Q: The target is the transcriptional repressor PagR from a Flavobacteriales bacterium: MIELKKLETASEMLKAIAHPMRIAIVDMLSDGKKLSVTEIHEALKIEQAVASHHLSILKNKGVLSHERMGKNCYYTLKHPRLSQIIICIDKCQNEI

The starting binder is a nanobody, with both chains numbered sequentially rather than by an antibody scheme: QVQLVESGGGSVQAGGSLRLSCAASGSTSNIFVMGWYRQAPGKQRELVAAITHYGLTDYADFVKGRFTISRDNAKNTVYLQMNSLKPEDTAVYYCKASSFSSEIPGKINAYWGQGTQVTVSS

Folding the sequences together gives this model.
Amino acid sequence: MIELKKLETASEMLKAIAHPMRIAIVDMLSDGKKLSVTEIHEALKIEQAVASHHLSILKNKGVLSHERMGKNCYYTLKHPRLSQIIICIDKCQNEI
Amino acid sequence: QVQLVESGGGSVQAGGSLRLSCAASGSTSNIFVMGWYRQAPGKQRELVAAITHYGLTDYADFVKGRFTISRDNAKNTVYLQMNSLKPEDTAVYYCKASSFSSEIPGKINAYWGQGTQVTVSS
């Protein structure tokens, strides 16, 4: 039996990922990649403040980890396999 | 809207190789996954390989390392390198692109190419 607390945590993570920009960030961080806010906002072609907003949402809901390496702060997927959700979404729309 | 054009299909002997290409054009900015599906006569269309915009790949079990999907984001093109081809790989291969709707939040649109025939003879 799955504990209700674990279901609530999973729900909050899924809500955090459920946005086109945040899905793109999860994809960019696949395979253990580490990226700075600068790298993310430039790759997405959005303003840094917009990227920081999305990264904060993902971090606060347990999707991303934030680490300092020297002078720079980097983001990684807290759970490396989370990027697989992107493939799952595509599969589901074809197989329903 | 998105248009997909496949190329590279044809006939080959068992053990041979083919490389499929799929170029996407039109409103491509919201495409998040592209991939290849195949359909043999009398069978359901099945996934072969998929790749996300930033390079995460997924393969059907029957591929077993024989096929490799890749993409060139500058050209909005995905490739399927097919090695060690077997007669059971004979099918029409379809390119698919999945995009988020710009008009309906949360909706995902699927776009398909017209397909390219791959025939593997023994």

Where do they meet?

A: On a mostly helical face of the target. The binder's CDR2 lies by target D27, M28 and I87, and its CDR1 by I86 and D90. CDR3 reaches target P20, I23, D90, Q93 and N94. All structures and binding effects here are model predictions, and experiments might show otherwise. Each mutant is compared with the template, the best design so far.

Q: Does the Y54P mutant bind more tightly or more loosely than the template?

A: Far more loosely, by prediction. In CDR2, binder Y54 rests against target D27 and M28 and makes backbone hydrogen bonds to D27 and K33. With proline, no reliable pose emerges. Proline lacks both the aromatic ring and a backbone NH, and either loss could matter.

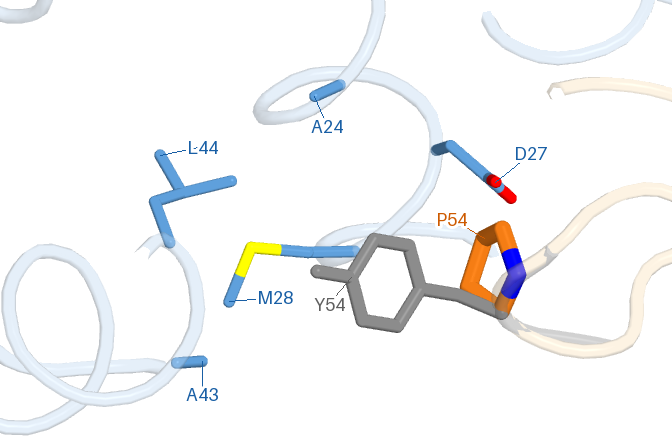
Y54P laid onto the earlier pose near target D27 and M28, with the old side chain gray, the new one orange and target residues blue. Dashes in these pictures mark polar contacts in a single prediction; the text follows the consensus of the predictions, so the two can differ.

Q: Does Y54V leave binding unchanged?

A: No, predicted binding drops sharply, again without a dependable pose. Valine keeps the backbone NH, so the tyrosine side chain itself seems to matter.

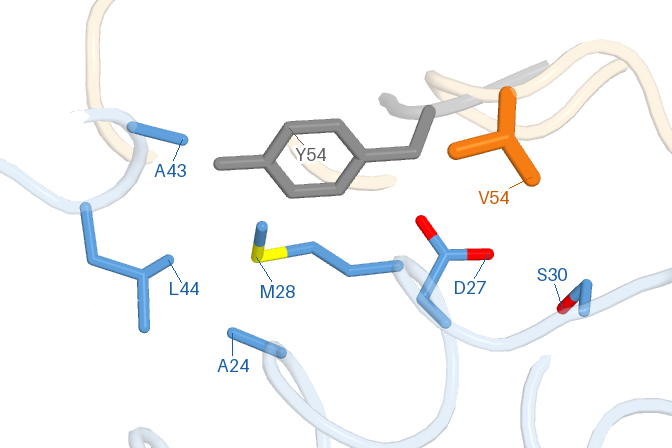
Y54V beside target A24, D27 and M28.

Q: Does binding survive I108L intact?

A: Yes, it is predicted to stay about level. This CDR3 residue leans on target Q93 either way, and leucine adds a backbone hydrogen bond to it without evident benefit. The template keeps isoleucine.

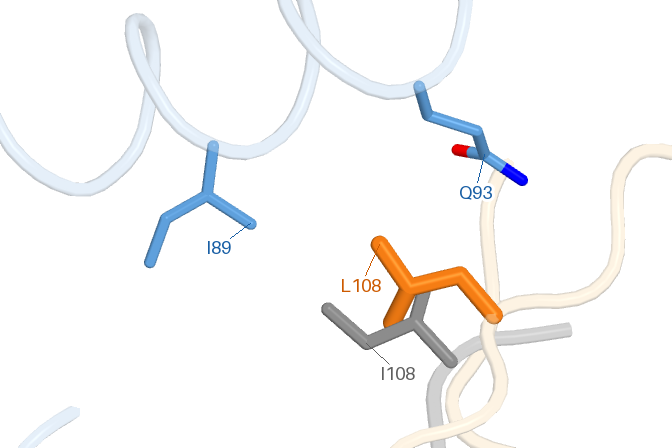
I108L beside target I89 and Q93.

Q: Suppose someone swaps in G55D. Is that an upgrade?

A: No, the predictions call it a wash. This CDR2 glycine only grazes target D27, and aspartate makes no lasting contact, so little seems to be at stake. Glycine stays.

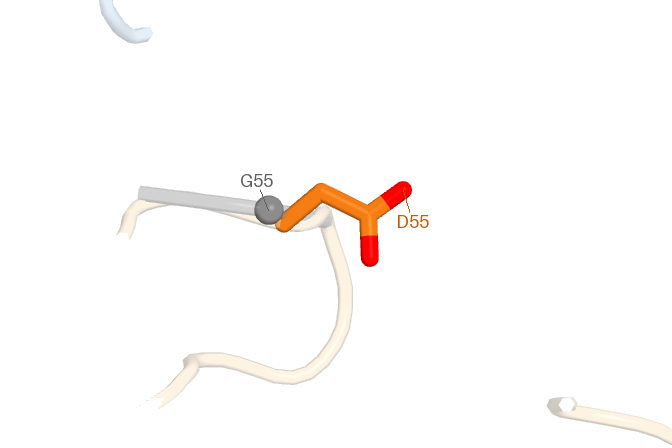
G55D, with no target residue close enough to draw.

Q: Is Y54R tighter or looser?

A: Looser, in the prediction. Arginine might seem a natural partner for target D27, but the mutant has no convincing pose. A flexible, charged chain is probably a poor substitute for a flat ring against target M28.

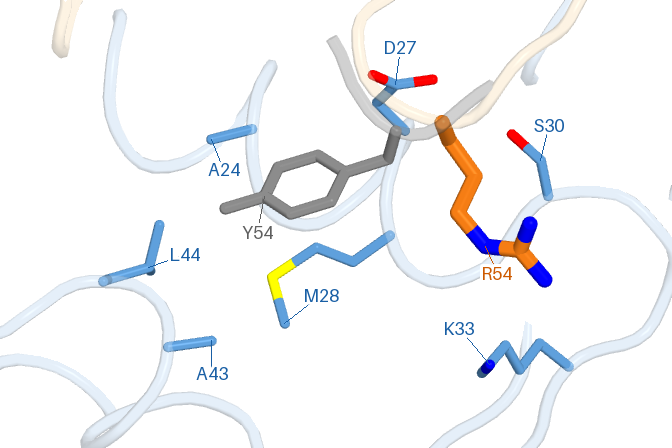
Y54R near target D27, M28 and K33.

Q: Is binding unchanged with T52N?

A: No, computed binding falls a long way. In CDR2, binder T52 hydrogen-bonds to target D27 while nestling against I86 and I87. Asparagine leaves the pose uncertain. It can also hydrogen-bond, but it is longer and lacks the methyl group that likely suits those isoleucines.

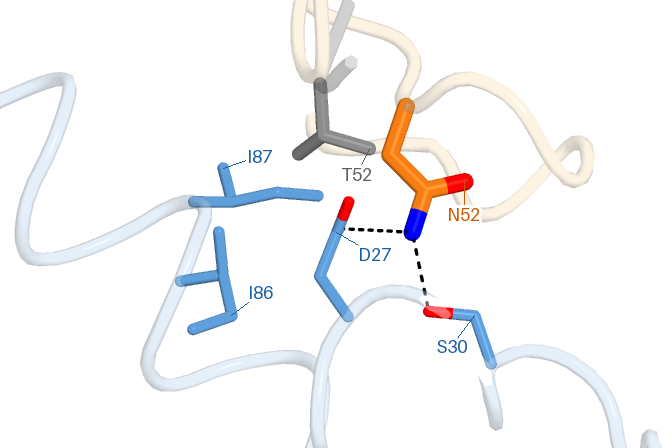
T52N among target D27, I86 and I87.

Q: Does binding come through L56R intact?

A: No, it is predicted to weaken. Binder L56, also in CDR2, touches target S30, S83 and I87. Arginine keeps both serines, reaches Q84 and forms a salt bridge with D31, but loses I87. An exposed ion pair apparently does not repay the loss of leucine's nonpolar packing.

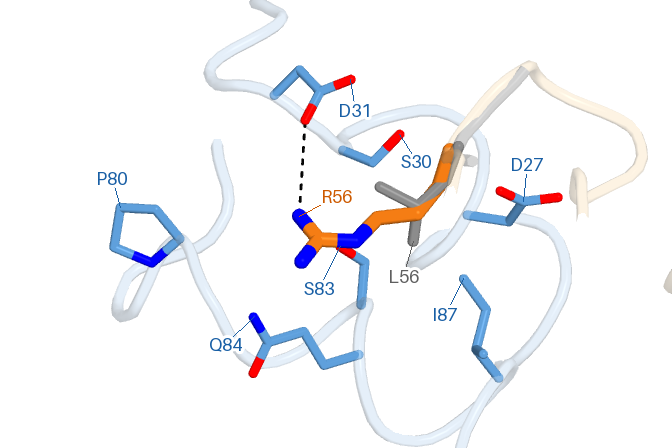
L56R near target S30, D31, S83, Q84 and I87.

Q: Would L56D be an upgrade?

A: No, a predicted downgrade, with no trustworthy pose to replace leucine's contacts. Aspartate may be repelled by target D27 and D31, but since both charges fare poorly, the simpler inference is that this position prefers a nonpolar side chain.

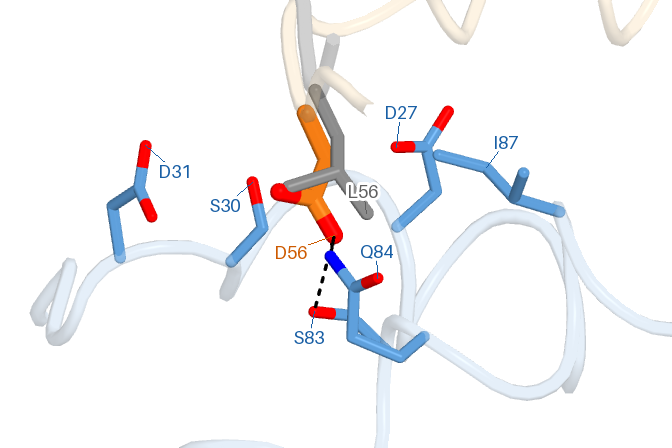
L56D near target D27, D31 and I87.

Q: Does V33I bind more tightly or more loosely?

A: More tightly, by prediction, so it becomes the template. This CDR1 residue sits against target D90 before and after, while binder T52 loses its touch on I87. The contacts don't explain the gain, though the extra carbon may fill space more snugly.

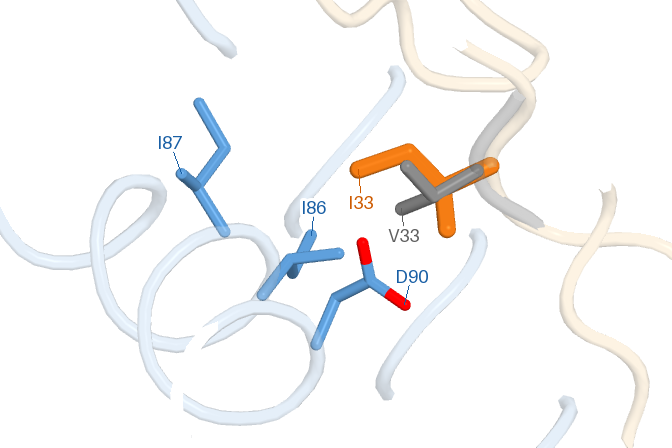
V33I beside target I86, I87 and D90.

Q: Does I108Y leave binding as it is?

A: No, predicted binding goes up, and the swap joins V33I in the template. Tyrosine keeps the contact with target Q93 and adds a hydrogen bond to D90, which neither isoleucine nor leucine makes. Elsewhere, binder N30, F32 and F100 gain contacts with target P20, I23 and A18 respectively, while binder Y54 loses its bond to target K33. Both the new hydrogen bond and this reseating may contribute.

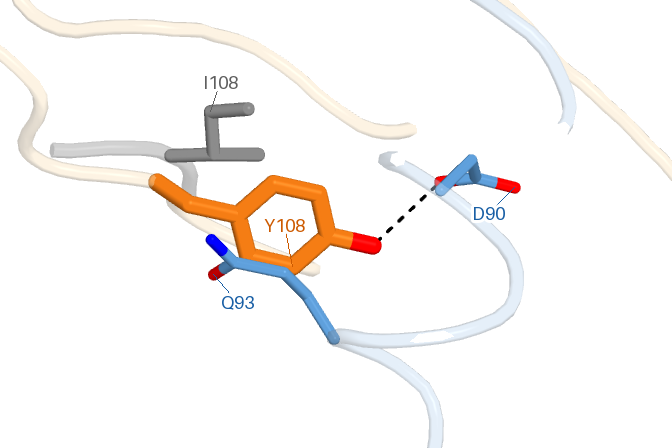
I108Y by target D90 and Q93, with the old binder laid onto the new pose.

Q: Does binding survive I33K?

A: No, the modelled binding weakens severely. Binder I33 lies against target I87 and D90 in the current template. The lysine mutant docks differently, forming a salt bridge with target D31 close to the like charge of the target's own K33. A long, charged chain probably cannot fit where valine and isoleucine do.

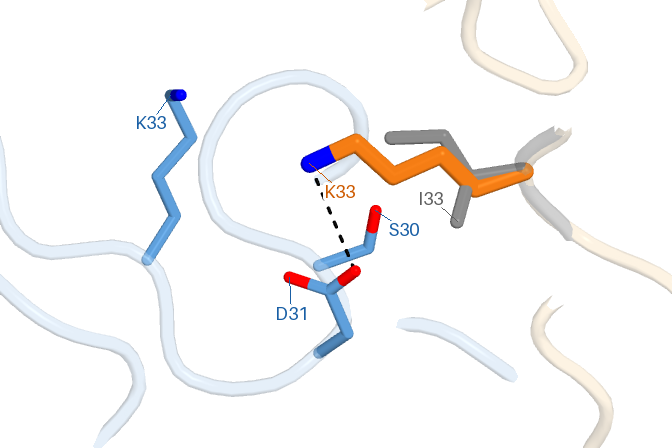
I33K near target S30, D31 and K33, with the old binder laid onto the new pose.

Q: Suppose S101W goes in. Is that an upgrade?

A: No, a large predicted downgrade. This CDR3 serine just brushes target P20, and tryptophan finds no steady partner. Binder F32, I33 and T52 pick up contacts, but binder N30 loses target P20, F100 loses A18, and H53 loses its backbone bond to D27. The swap may disturb the loop that positions F100.

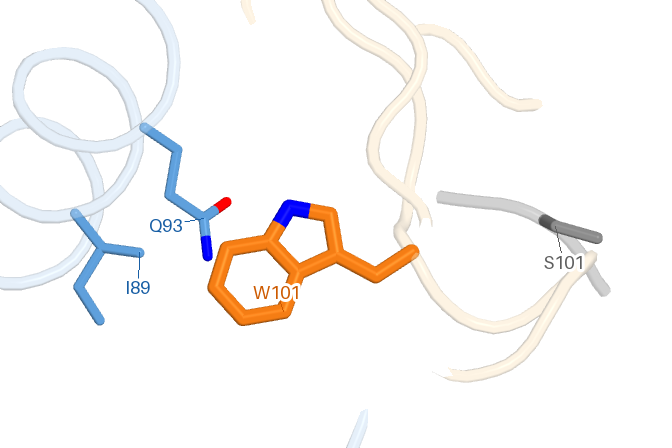
S101W near target I89 and Q93, with the old binder laid onto the new pose.

Q: Is Y54H tighter or looser than the template?

A: It is expected to be looser. Histidine keeps the backbone bond to target D27 and the packing on D27 and M28, and even adds a hydrogen bond to D27. It misses A24, however, which tyrosine reaches in this template. Together with the other swaps here, that suggests a need for a large aromatic ring.

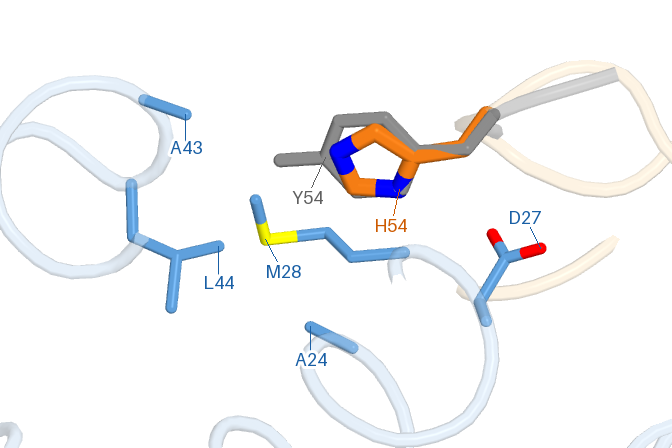
Y54H beside target A24, D27 and M28.

Q: Does I104D leave binding unchanged?

A: No, computed binding goes down. Neither residue at this CDR3 position holds a contact with the target. Yet binder F100 loses target H19 and I89, and binder S102 loses P20, so the isoleucine may support the loop's shape.

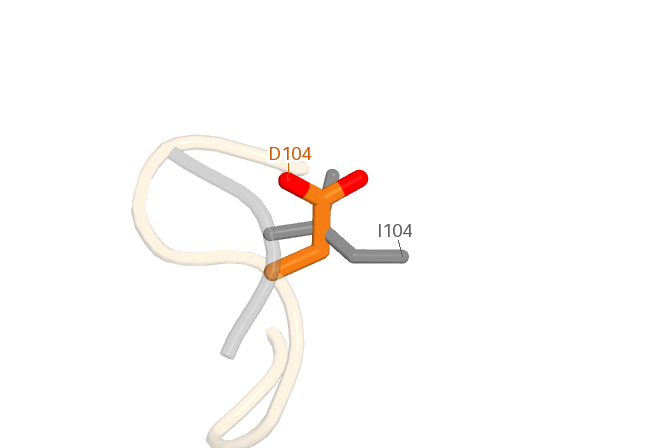
I104D, with the old binder laid onto the new pose and no target residue close enough to draw.

Q: Does binding survive D58F intact?

A: Yes, and it is predicted to improve, so this swap enters the template too. In CDR2, binder D58 touches target I87 and forms a salt bridge with K91. Phenylalanine gives up the bridge and stays on I87. Binder framework residue L47 now meets I87 as well, while L56 lets go of it and of S83. Covering that hydrophobic side chain with a ring seems to be worth more than the ion pair.

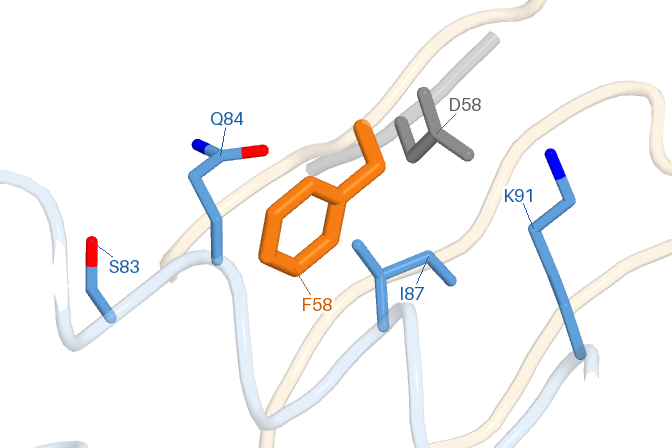
D58F beside target I87 and K91.

Q: Would S101D be an upgrade?

A: No, a steep downgrade in the predictions. Aspartate loses serine's light touch on target P20 and gains no stable contact. Binder F32 trades target I23 for I89, while N30 loses P20 and F100 loses A18. Those last two losses also come with tryptophan, hinting that the loop relies on serine to sit properly.

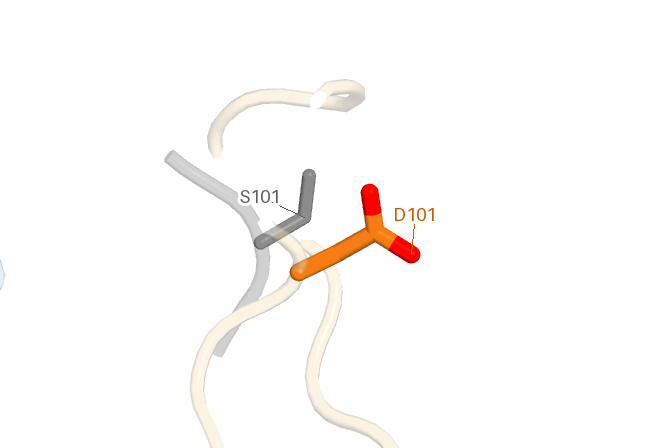
S101D, with the old binder laid onto the new pose and no target residue close enough to draw.

Q: Does H53T bind more tightly or more loosely?

A: Neither, it is predicted to bind about as well. This CDR2 residue hydrogen-bonds to target D27 through the backbone in both versions, which is probably why the side chain matters little. Histidine stays.

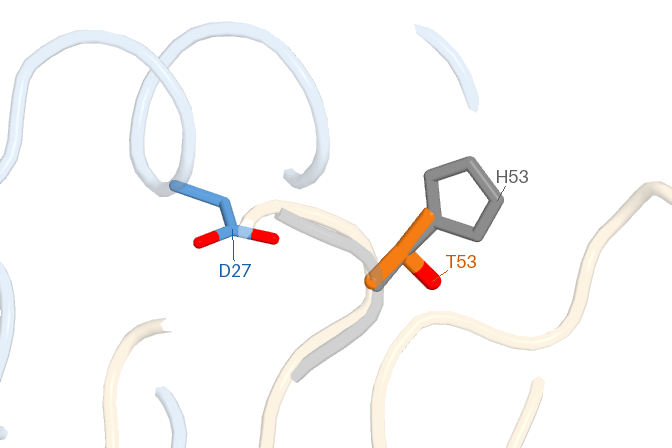
H53T beside target D27.

Q: Which design comes out best overall?

A: The one carrying V33I, I108Y and D58F. It has a confidently modelled interface and is predicted to bind far better than the start: QVQLVESGGGSVQAGGSLRLSCAASGSTSNIFIMGWYRQAPGKQRELVAAITHYGLTFYADFVKGRFTISRDNAKNTVYLQMNSLKPEDTAVYYCKASSFSSEIPGKYNAYWGQGTQVTVSS

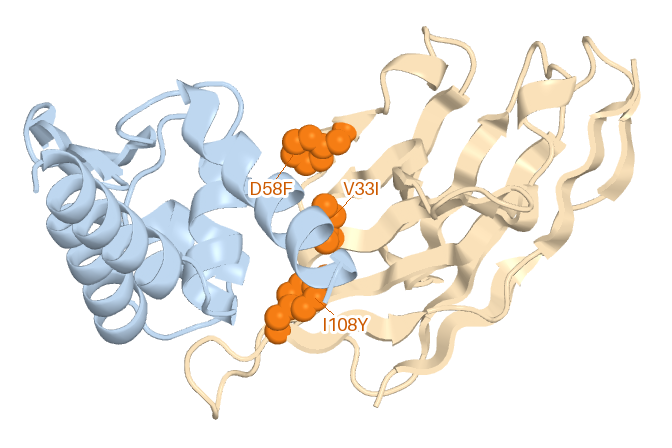
The whole final complex, with the target pale blue, the binder pale orange and the side chains that differ from the start as orange spheres.

Q: What does this target want from a binder?

A: The predictions favor hydrogen bonds to two target aspartates, with nonpolar packing around them. Target D27 is held by binder T52 and the backbone at 53 and 54. Position 52 does better with threonine than asparagine, and 54 wants tyrosine's large ring across target A24 and M28. Target D90 is held by binder Y37, K96, S98 and a tyrosine at 108, with Y37 and K96 also bonding to target N94.

For packing, they favor isoleucine at binder 33, leucine at 56 and phenylalanine at 58, the last covering target I87. Binder F32 lies on target I23 and I86, and F100 spans A18 to P20, I23 and I89, although neither is varied here. Binder 53 and 55 tolerate the swaps tried.

The predictions argue against shrinking or charging binder 54, and against putting charge at 33 or 56, even where it earns a salt bridge. They also favor keeping binder S101 and I104, which hardly meet the target but appear to hold CDR3 in place.